# Fitting a minibinder to a dienelactone hydrolase family protein

How do you hold on to a surface that mixes greasy side chains, backbone groups in need of hydrogen bonds, and arginines that are perfectly comfortable in water? That is the problem posed by our target, a dienelactone hydrolase family protein from Microbacteriaceae.

Here is the target: MTDAASTPVWSPSLAELTERVPLPAGADIQMGPVLYDHAGTELEGLLARDASARGRRPAVVVVHDWFGVGGHVAARIQMLARLGYVAFAADVYGRDVRPGPVDAAEVAGAYYADLPLMRARVRAAIDRVAAEPDVDPRASPSWGTASAGAPPSRSPARAPR

And here is our starting minibinder, 76 residues long: MSEEEEKMVIITVSFYDPKSPKPYYNENFIVLSNDLDEKEIRKKFKKLAKIEFEDFKEFSDDDDDLVGLKIEFEEI

Folding the sequences together gives this model.
Amino acid sequence: MTDAASTPVWSPSLAELTERVPLPAGADIQMGPVLYDHAGTELEGLLARDASARGRRPAVVVVHDWFGVGGHVAARIQMLARLGYVAFAADVYGRDVRPGPVDAAEVAGAYYADLPLMRARVRAAIDRVAAEPDVDPRASPSWGTASAGAPPSRSPARAPR
Amino acid sequence: MSEEEEKMVIITVSFYDPKSPKPYYNENFIVLSNDLDEKEIRKKFKKLAKIEFEDFKEFSDDDDDLVGLKIEFEEI
Repeated sequence: MTDAASTPVWSPSLAELTERVPLPAGADIQMGPVLYDHAGTELEGLLARDASARGRRPAVVVVHDWFGVGGHVAARIQMLARLGYVAFAADVYGRDVRPGPVDAAEVAGAYYADLPLMRARVRAAIDRVAAEPDVDPRASPSWGTASAGAPPSRSPARAPR
Repeated sequence: MSEEEEKMVIITVSFYDPKSPKPYYNENFIVLSNDLDEKEIRKKFKKLAKIEFEDFKEFSDDDDDLVGLKIEFEEI
């Protein structure tokens, strides 16, 4: 049973990118999907962390590019996990919404036109990763106002890798 | 129960052409920690941002016009 062995099969260019942050000696980076909910919409984020690490650590939430939770943000959170964070790719779009080059700008545009929704989706990701047992921060009232200030991610029109 | 404030830092990494009013690319990281060491966070994210910046230049094959990397920190 190898569900805990979660290194994805990288394209060659993404494999090279992730290796620029060397895997620490003895580290066991596990990466896998996390299903969670926002207002009745099923979301599918991606979580990466060093399963060999002990204690609570800081978390980092990364907002995906216009193509959704895909290879590039997966490489990003792999690198963050190698740096010692519990790293979580937020799913702004919703499970199964991974647009290709033709549709990506329109899908992303709907969220730029509805910033309260985008911020709520980022807040849902913050709450979800904060619930992990190895994450240092705890949810608090001050996060409600802070999440309203999180800027949306912008992405160049860049082909998925 | 900790009585100390939990802290959230928004880190914005931007790649930009100084001749353009908008960033070519930007990305936001939200760091959650009760014990934020701004110096260490800044060091780690500068390293990550440099790696991404060099990858962007190599991947595009047309990198002679990329000139800037900006990292902004906002504590909330």

All the structures and binding changes we discuss are computed, with nothing measured at the bench. The binder meets the target mainly through its second strand and first helix. Each step mutates the best binder so far, which we call the template.

## 1. Glu27Ser/Asn28Ser/Glu54Lys

On the binder's second strand, Glu27 rests against target Val62 and forms a salt bridge with target Arg76. Its neighbour Asn28 grazes the target's strand, and Glu54, on the helix, grazes target Arg20. What happens to predicted binding with these three mutations is that it drops steeply. No reliable pose emerges. The lost salt bridge is a suspect, though this step cannot separate the mutations.

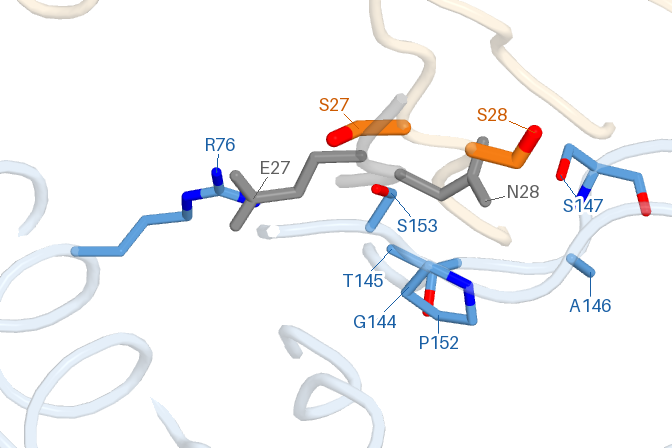
Asn28Ser and Glu27Ser near target Arg76, Ser147 and Ser153, with old side chains gray, new ones orange and target residues blue. Each close-up shows one of several predicted models, with close polar atoms joined by dashes; the discussion ignores those that don't recur across predictions.

## 2. Glu27His

Now Glu27, the partner of target Arg76, changes alone. Glu27His renders the binder far less potent in the prediction. Its placement becomes uncertain, probably because a largely neutral ring cannot replace a carboxylate beside arginine.

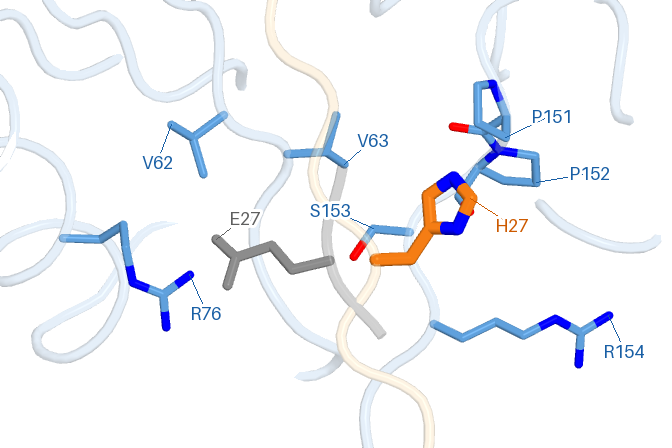
Glu27His laid onto the template's pose, near target Val62, Arg76 and Ser153.

## 3. Tyr24Arg

Tyr24, earlier in the same strand, only brushes target Pro156. Should the binder carry Tyr24Arg, its affinity is expected to rise, and this becomes our template. The arginine finds no lasting partner, and binder Glu6 loses a hydrogen bond to the backbone of target Ser140, so the contacts leave the gain unexplained.

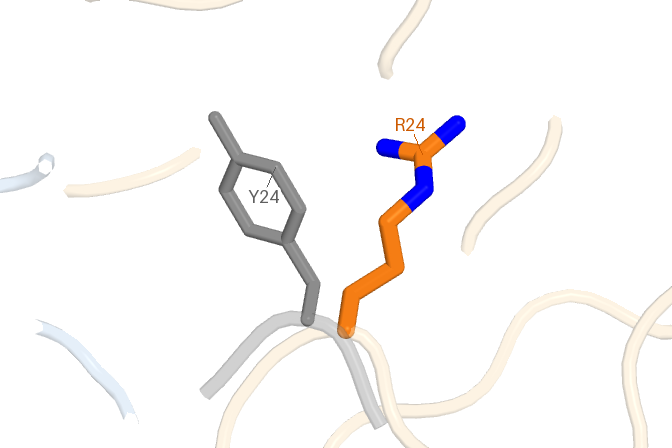
Tyr24Arg, with no target residue near enough to draw.

## 4. Met8Asp

Met8, on the binder's first strand, lies against target Trp143. Toward this target, the Met8Asp variant is a worse predicted binder than the template. Asp8 forms a salt bridge with target Arg138, which binder Leu32 now touches too. Presumably that ion pair does not repay the loss of nonpolar contact with the tryptophan.

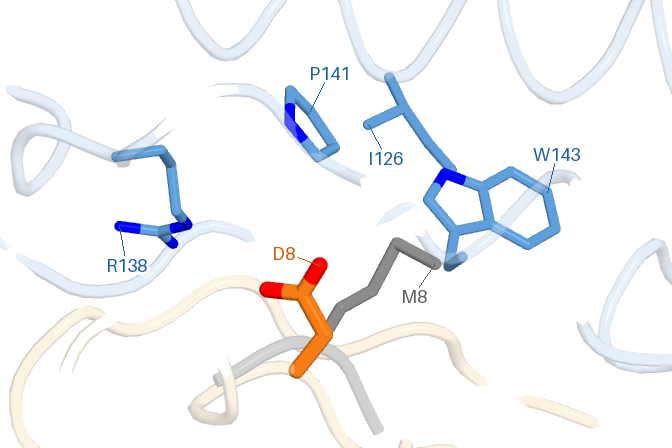
Met8Asp beside target Ile126, Arg138 and Trp143.

## 5. Glu52Asp

On the binder's helix, Glu52 hydrogen-bonds to target His72 and lies along target Arg76, pairing with its charge. We compare Glu52Asp with the template, and the computed outcome is strongly negative for binding. The salt bridge survives, but the other contacts at this position go, the pose shifts, and binder Glu58 parts from target Arg20. Perhaps a charge held so close to the helix sits badly near the target's nonpolar Leu17 and Met79.

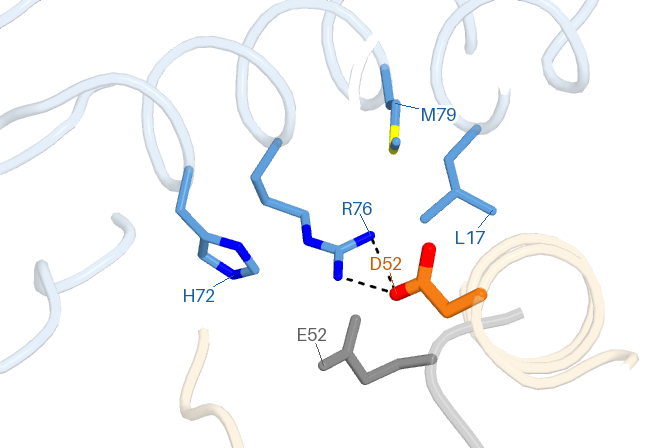
Glu52Asp among target Leu17, His72, Arg76 and Met79.

## 6. Asn26Thr

Back on the second strand, Asn26 hydrogen-bonds to the backbone of target Arg154. The Asn26Thr variant, set against the template, is modelled as a weaker binder. Threonine makes no persistent contact, and the bond from binder Glu52 to target His72 also disappears. Its branched side chain may be an awkward fit beside this target loop.

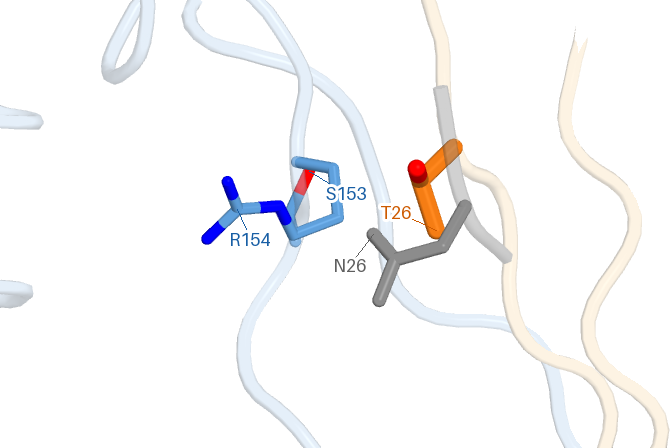
Asn26Thr next to target Ser153 and Arg154.

## 7. Glu58Asp

Glu58, late in the binder's helix, makes a salt bridge with target Arg20. What happens with Glu58Asp is that predicted binding falls sharply, leaving no dependable pose. Notice that the charge is unchanged and only a methylene is missing, which suggests that reach matters here.

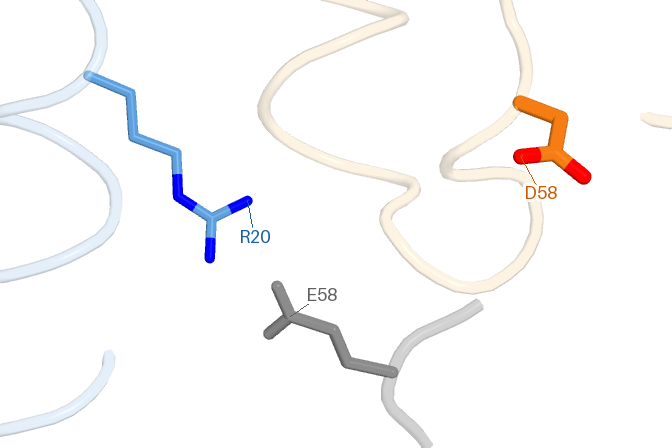
Glu58Asp laid onto the template's pose, beside target Arg20.

## 8. Phe45Tyr

From the helix, Phe45 nestles against target Val60, Leu80 and Tyr85. Phe45Tyr renders the binder much less potent, as modelled, and it can no longer be placed with confidence. The likely cost is burying a hydroxyl in a greasy patch, where it gives up water without gaining a good partner.

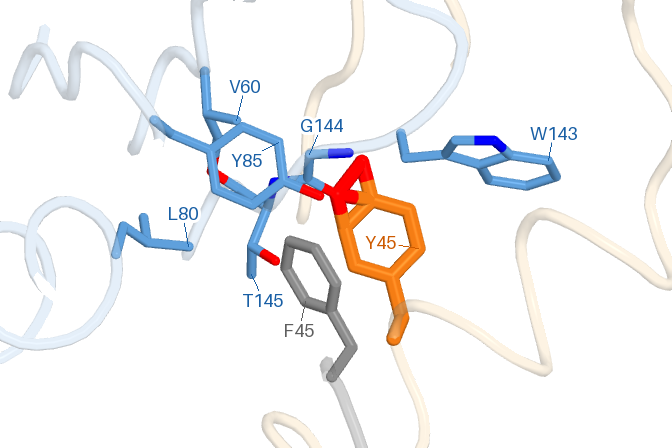
Phe45Tyr with target Val60, Leu80 and Tyr85.

## 9. Glu27Asp/Phe29Tyr/Leu48Met

On the strand, Glu27 pairs with target Arg76, and Phe29 sits against target Val60, Val62, Arg76 and Leu80. On the helix, Leu48 covers target Met79, Leu80 and Leu83. Should the binder carry all three mutations, its predicted affinity will fall.

Asp27 keeps the salt bridge and adds a hydrogen bond to target Ser153, Tyr29 keeps the same neighbours, and Met48 loses target Leu83. A shorter acid, a buried hydroxyl or looser packing could each be responsible.

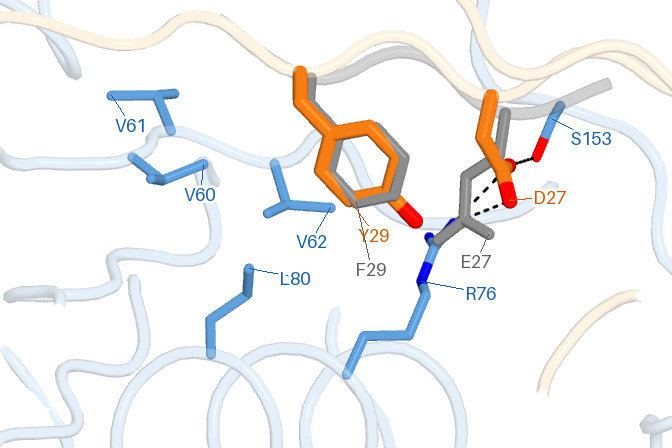
Phe29Tyr and Glu27Asp with target Val60, Val62, Arg76, Leu80 and Ser153.

## 10. Glu52Leu

We return to Glu52, with its hydrogen bond to target His72 and salt bridge to target Arg76. For this target, the Glu52Leu variant is a better predicted binder than the template, and takes its place.

Leucine gives up both polar interactions and only skims target Leu17, Arg76 and Met79. Taken with the aspartate result, this suggests that a partly nonpolar spot prefers an uncharged side chain. A salt bridge need not repay the cost of stripping water from its charges.

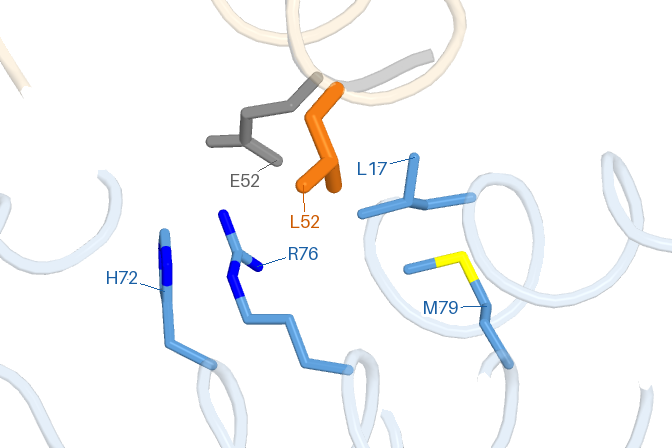
Glu52Leu among target Leu17, His72, Arg76 and Met79.

## 11. Ile10Leu/Phe29Val/Ile30Lys

Ile10, on the first strand, has no regular target partner. Phe29 covers target Val60, Val62 and Leu80, while Ile30 pairs its backbone with target Val61 and touches target Ile126. Computed against the template, these mutations are strongly negative for binding. No trustworthy pose remains. Shrinking the ring and putting a charge near the target's isoleucine are both plausible causes.

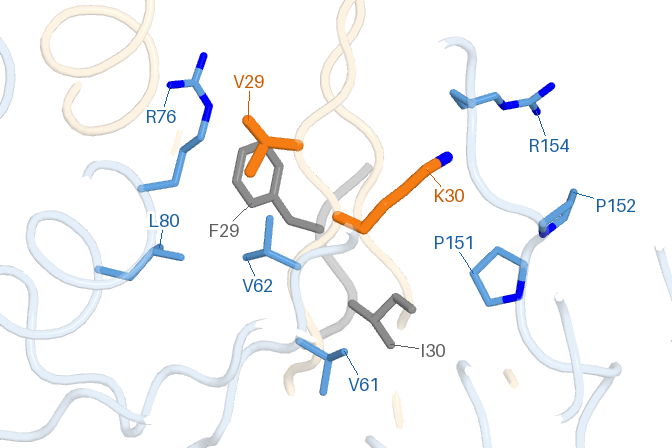
Ile30Lys and Phe29Val laid onto the template's pose, near target Val61, Val62 and Leu80.

## 12. Asn26Gly

In the present template, Asn26 simply leans on target Arg154. The Asn26Gly variant, set against it, is predicted to be an equivalent binder, and is not kept. Glycine grazes target Ser153 and Arg154, while binder Tyr25 and Phe56 pick up target Arg154 and Arg158, respectively. The asparagine side chain seems dispensable, so threonine's trouble may lie in its shape.

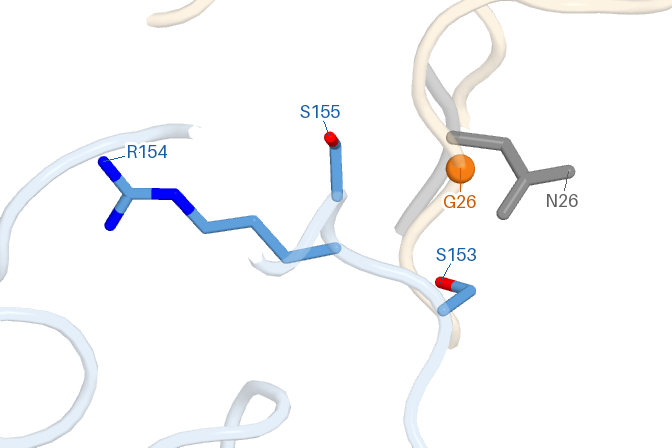
Asn26Gly beside target Ser153, Arg154 and Ser155.

## 13. Met8Tyr/Ile10Met/Asp55Phe

Met8 now lightly touches target Ile126 and Trp143, Ile10 has no settled contact, and Asp55, on the helix, meets target Leu17. What happens to modelled binding with this trio is that it goes far down.

Yet Tyr8 reaches target Ile126 and Pro141, Met10 reaches target Gly149, and Phe55 spreads over target Ser13, Leu17, Arg20 and Pro160. Those contacts do not explain the loss, though removing an acid from an arginine-rich region may contribute.

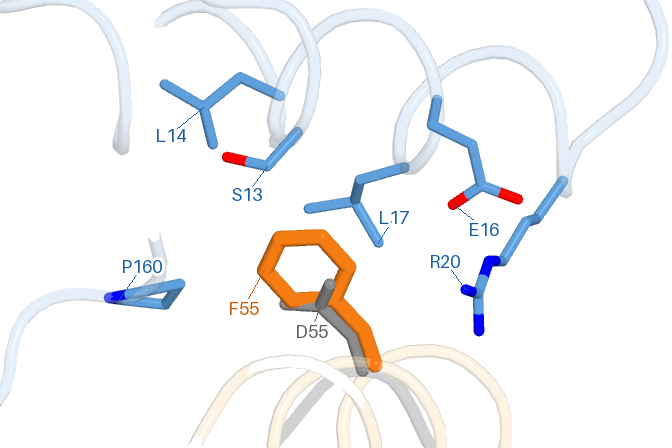
Asp55Phe near target Ser13, Leu17, Arg20 and Pro160.

## 14. Ser33Phe/Asn34Arg/Glu58Lys

In the loop after the second strand, Ser33 touches target Pro58 and hydrogen-bonds to target Asp136, whose backbone bonds to binder Asn34. On the helix, Glu58 pairs with target Arg20. Together, these mutations render the binder far less potent in the prediction.

The pose shifts and both hydrogen bonds go. Phe33 makes only glancing contact, Arg34 lies against target Asp136 and Arg138, and Lys58 turns to target Glu16. Either the disturbed loop or the reversed charge could account for the drop.

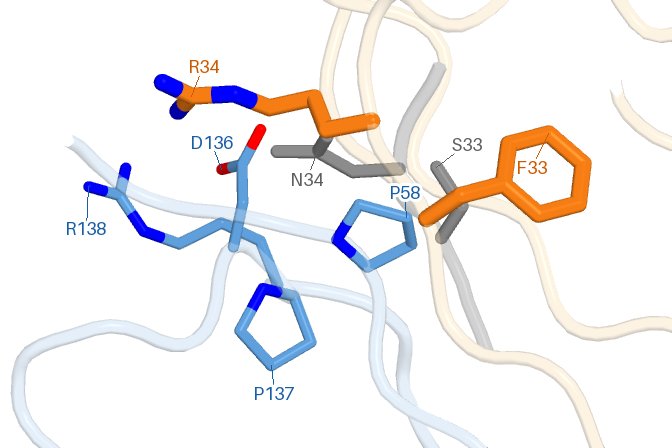
Asn34Arg and Ser33Phe with target Pro58, Asp136, Pro137 and Arg138.

## 15. Leu32Glu

Leu32 ends the second strand, pairing its backbone with target Ala59 and fitting against that residue and target Ile126 and Trp143. Should the binder carry Leu32Glu, its computed affinity will plunge. No convincing pose is found, most likely because these nonpolar neighbours cannot compensate a buried carboxylate.

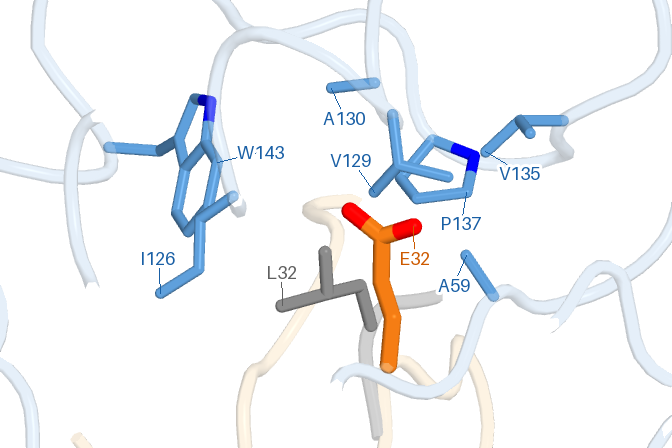
Leu32Glu laid onto the template's pose, among target Ala59, Ile126 and Trp143.

## 16. Lys44Val

On the helix, Lys44 hydrogen-bonds to the backbone of target Leu83 and stretches along target Tyr85. Regarding the target, the Lys44Val variant is predicted to be about as good a binder as the template, which stays. Valine only brushes those residues, so the lysine's bond seems to add little, or new contacts elsewhere make up for it.

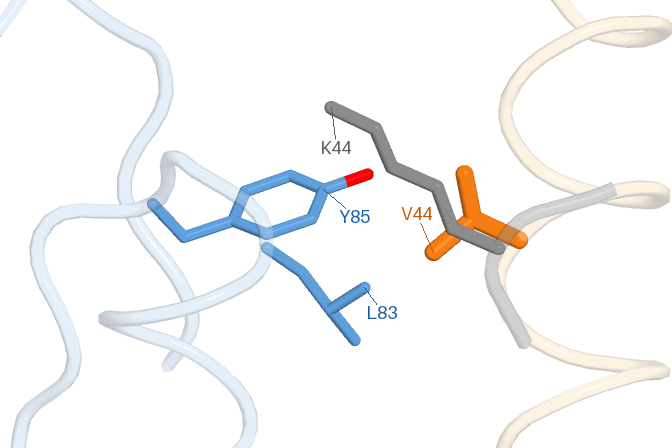
Lys44Val beside target Leu83 and Tyr85.

## 17. Tyr25Ser/Phe59Gln/Asp61Pro

Tyr25, on the strand, grazes target Arg76, Ser155 and Pro156. Phe59, on the helix, touches target Ser13 and makes a backbone hydrogen bond to target Arg161, which also pairs with Asp61 in the binder's following loop. Computed against the template, the outcome is positive for binding, and all three mutations carry forward.

Gln59 rests on target Arg161, while Ser25 and Pro61 have no stable partners. Binder Asn28 gains a backbone hydrogen bond with target Val63. Longer strand pairing may explain the gain, but we cannot credit any single mutation.

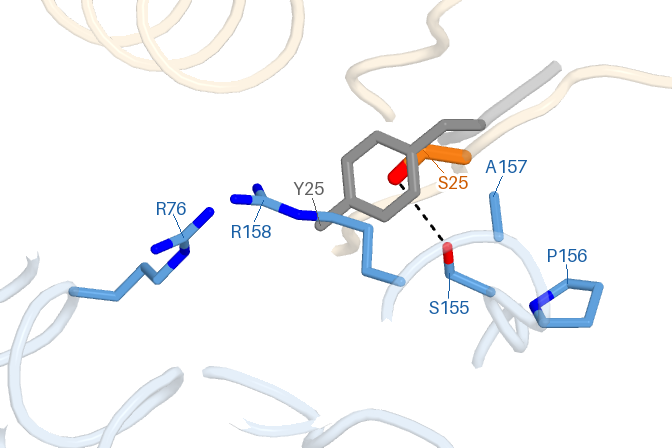
Tyr25Ser near target Arg76, Ser155 and Pro156.

## 18. Asp35Pro

Asp35 sits in a binder loop without consistently touching the target. The Asp35Pro variant, set against the template, is an equivalent binder in the prediction, so we keep the aspartate. Proline finds no partner either, which probably explains the tolerance.

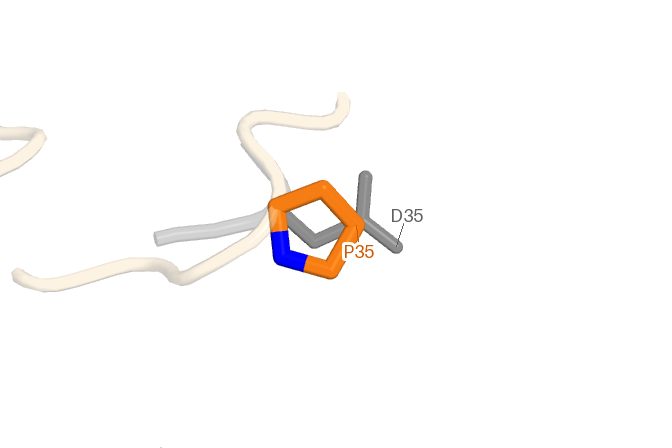
Asp35Pro, with no target residue within drawing distance.

## 19. Asn28Ile

Binder Asn28 now pairs backbone to backbone with target Val63. What happens to predicted binding with Asn28Ile is that it stays about level, and the template stands. Isoleucine retains the hydrogen bond and adds packing against the valine, suggesting that the backbone matters more here than the side chain.

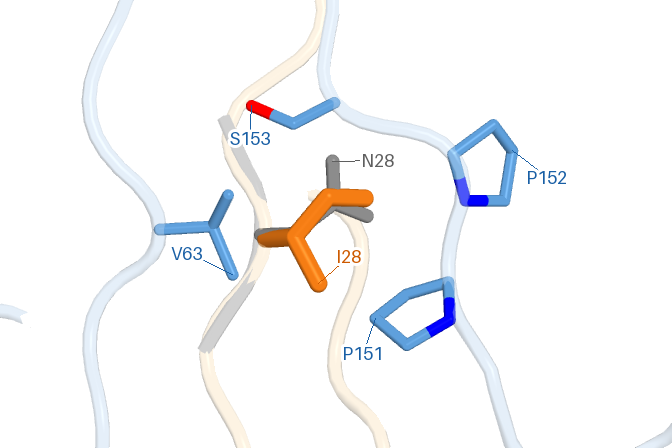
Asn28Ile with target Val63, Pro151, Pro152 and Ser153.

## What this target wants

The best design carries Tyr24Arg/Tyr25Ser/Glu52Leu/Phe59Gln/Asp61Pro and is predicted to bind far better than the start.

Here is its sequence: MSEEEEKMVIITVSFYDPKSPKPRSNENFIVLSNDLDEKEIRKKFKKLAKILFEDFKEQSPDDDDLVGLKIEFEEI

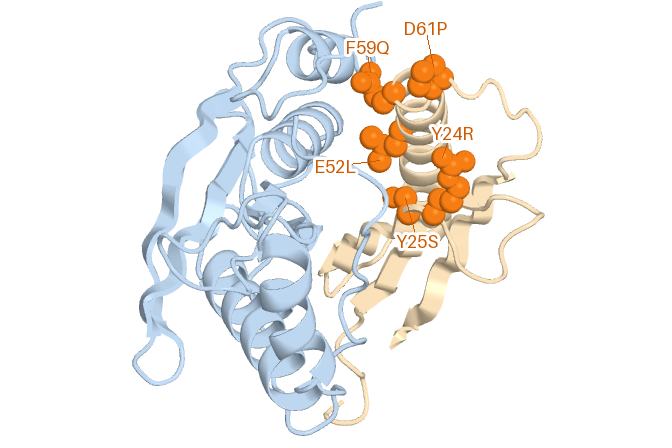
The whole final complex, with the target pale blue, the binder pale orange and side chains that differ from the start as orange spheres.

The predictions favor a binder strand whose backbone at positions 28, 30 and 32 pairs with target Val63, Val61 and Ala59. Around it they favor nonpolar side chains: Phe29 and Phe45 against target Val60 and Leu80, Ile30 and Leu32 against target Ile126, and Leu48 against target Met79 and Leu80. Of these, only Phe45 and Leu32 are tested singly. Binder Met8, against target Trp143, also fares better than an acid.

Charge is favored selectively, with binder glutamates at 27 and 58 reaching target Arg76 and Arg20, but leucine at 52. Binder positions 28, 35 and 44 show some freedom, and 26 accepts glycine though not threonine. What the predictions tell us to avoid is shortening or removing those two glutamates, and bringing a hydroxyl or a charge into the nonpolar centre of the interface.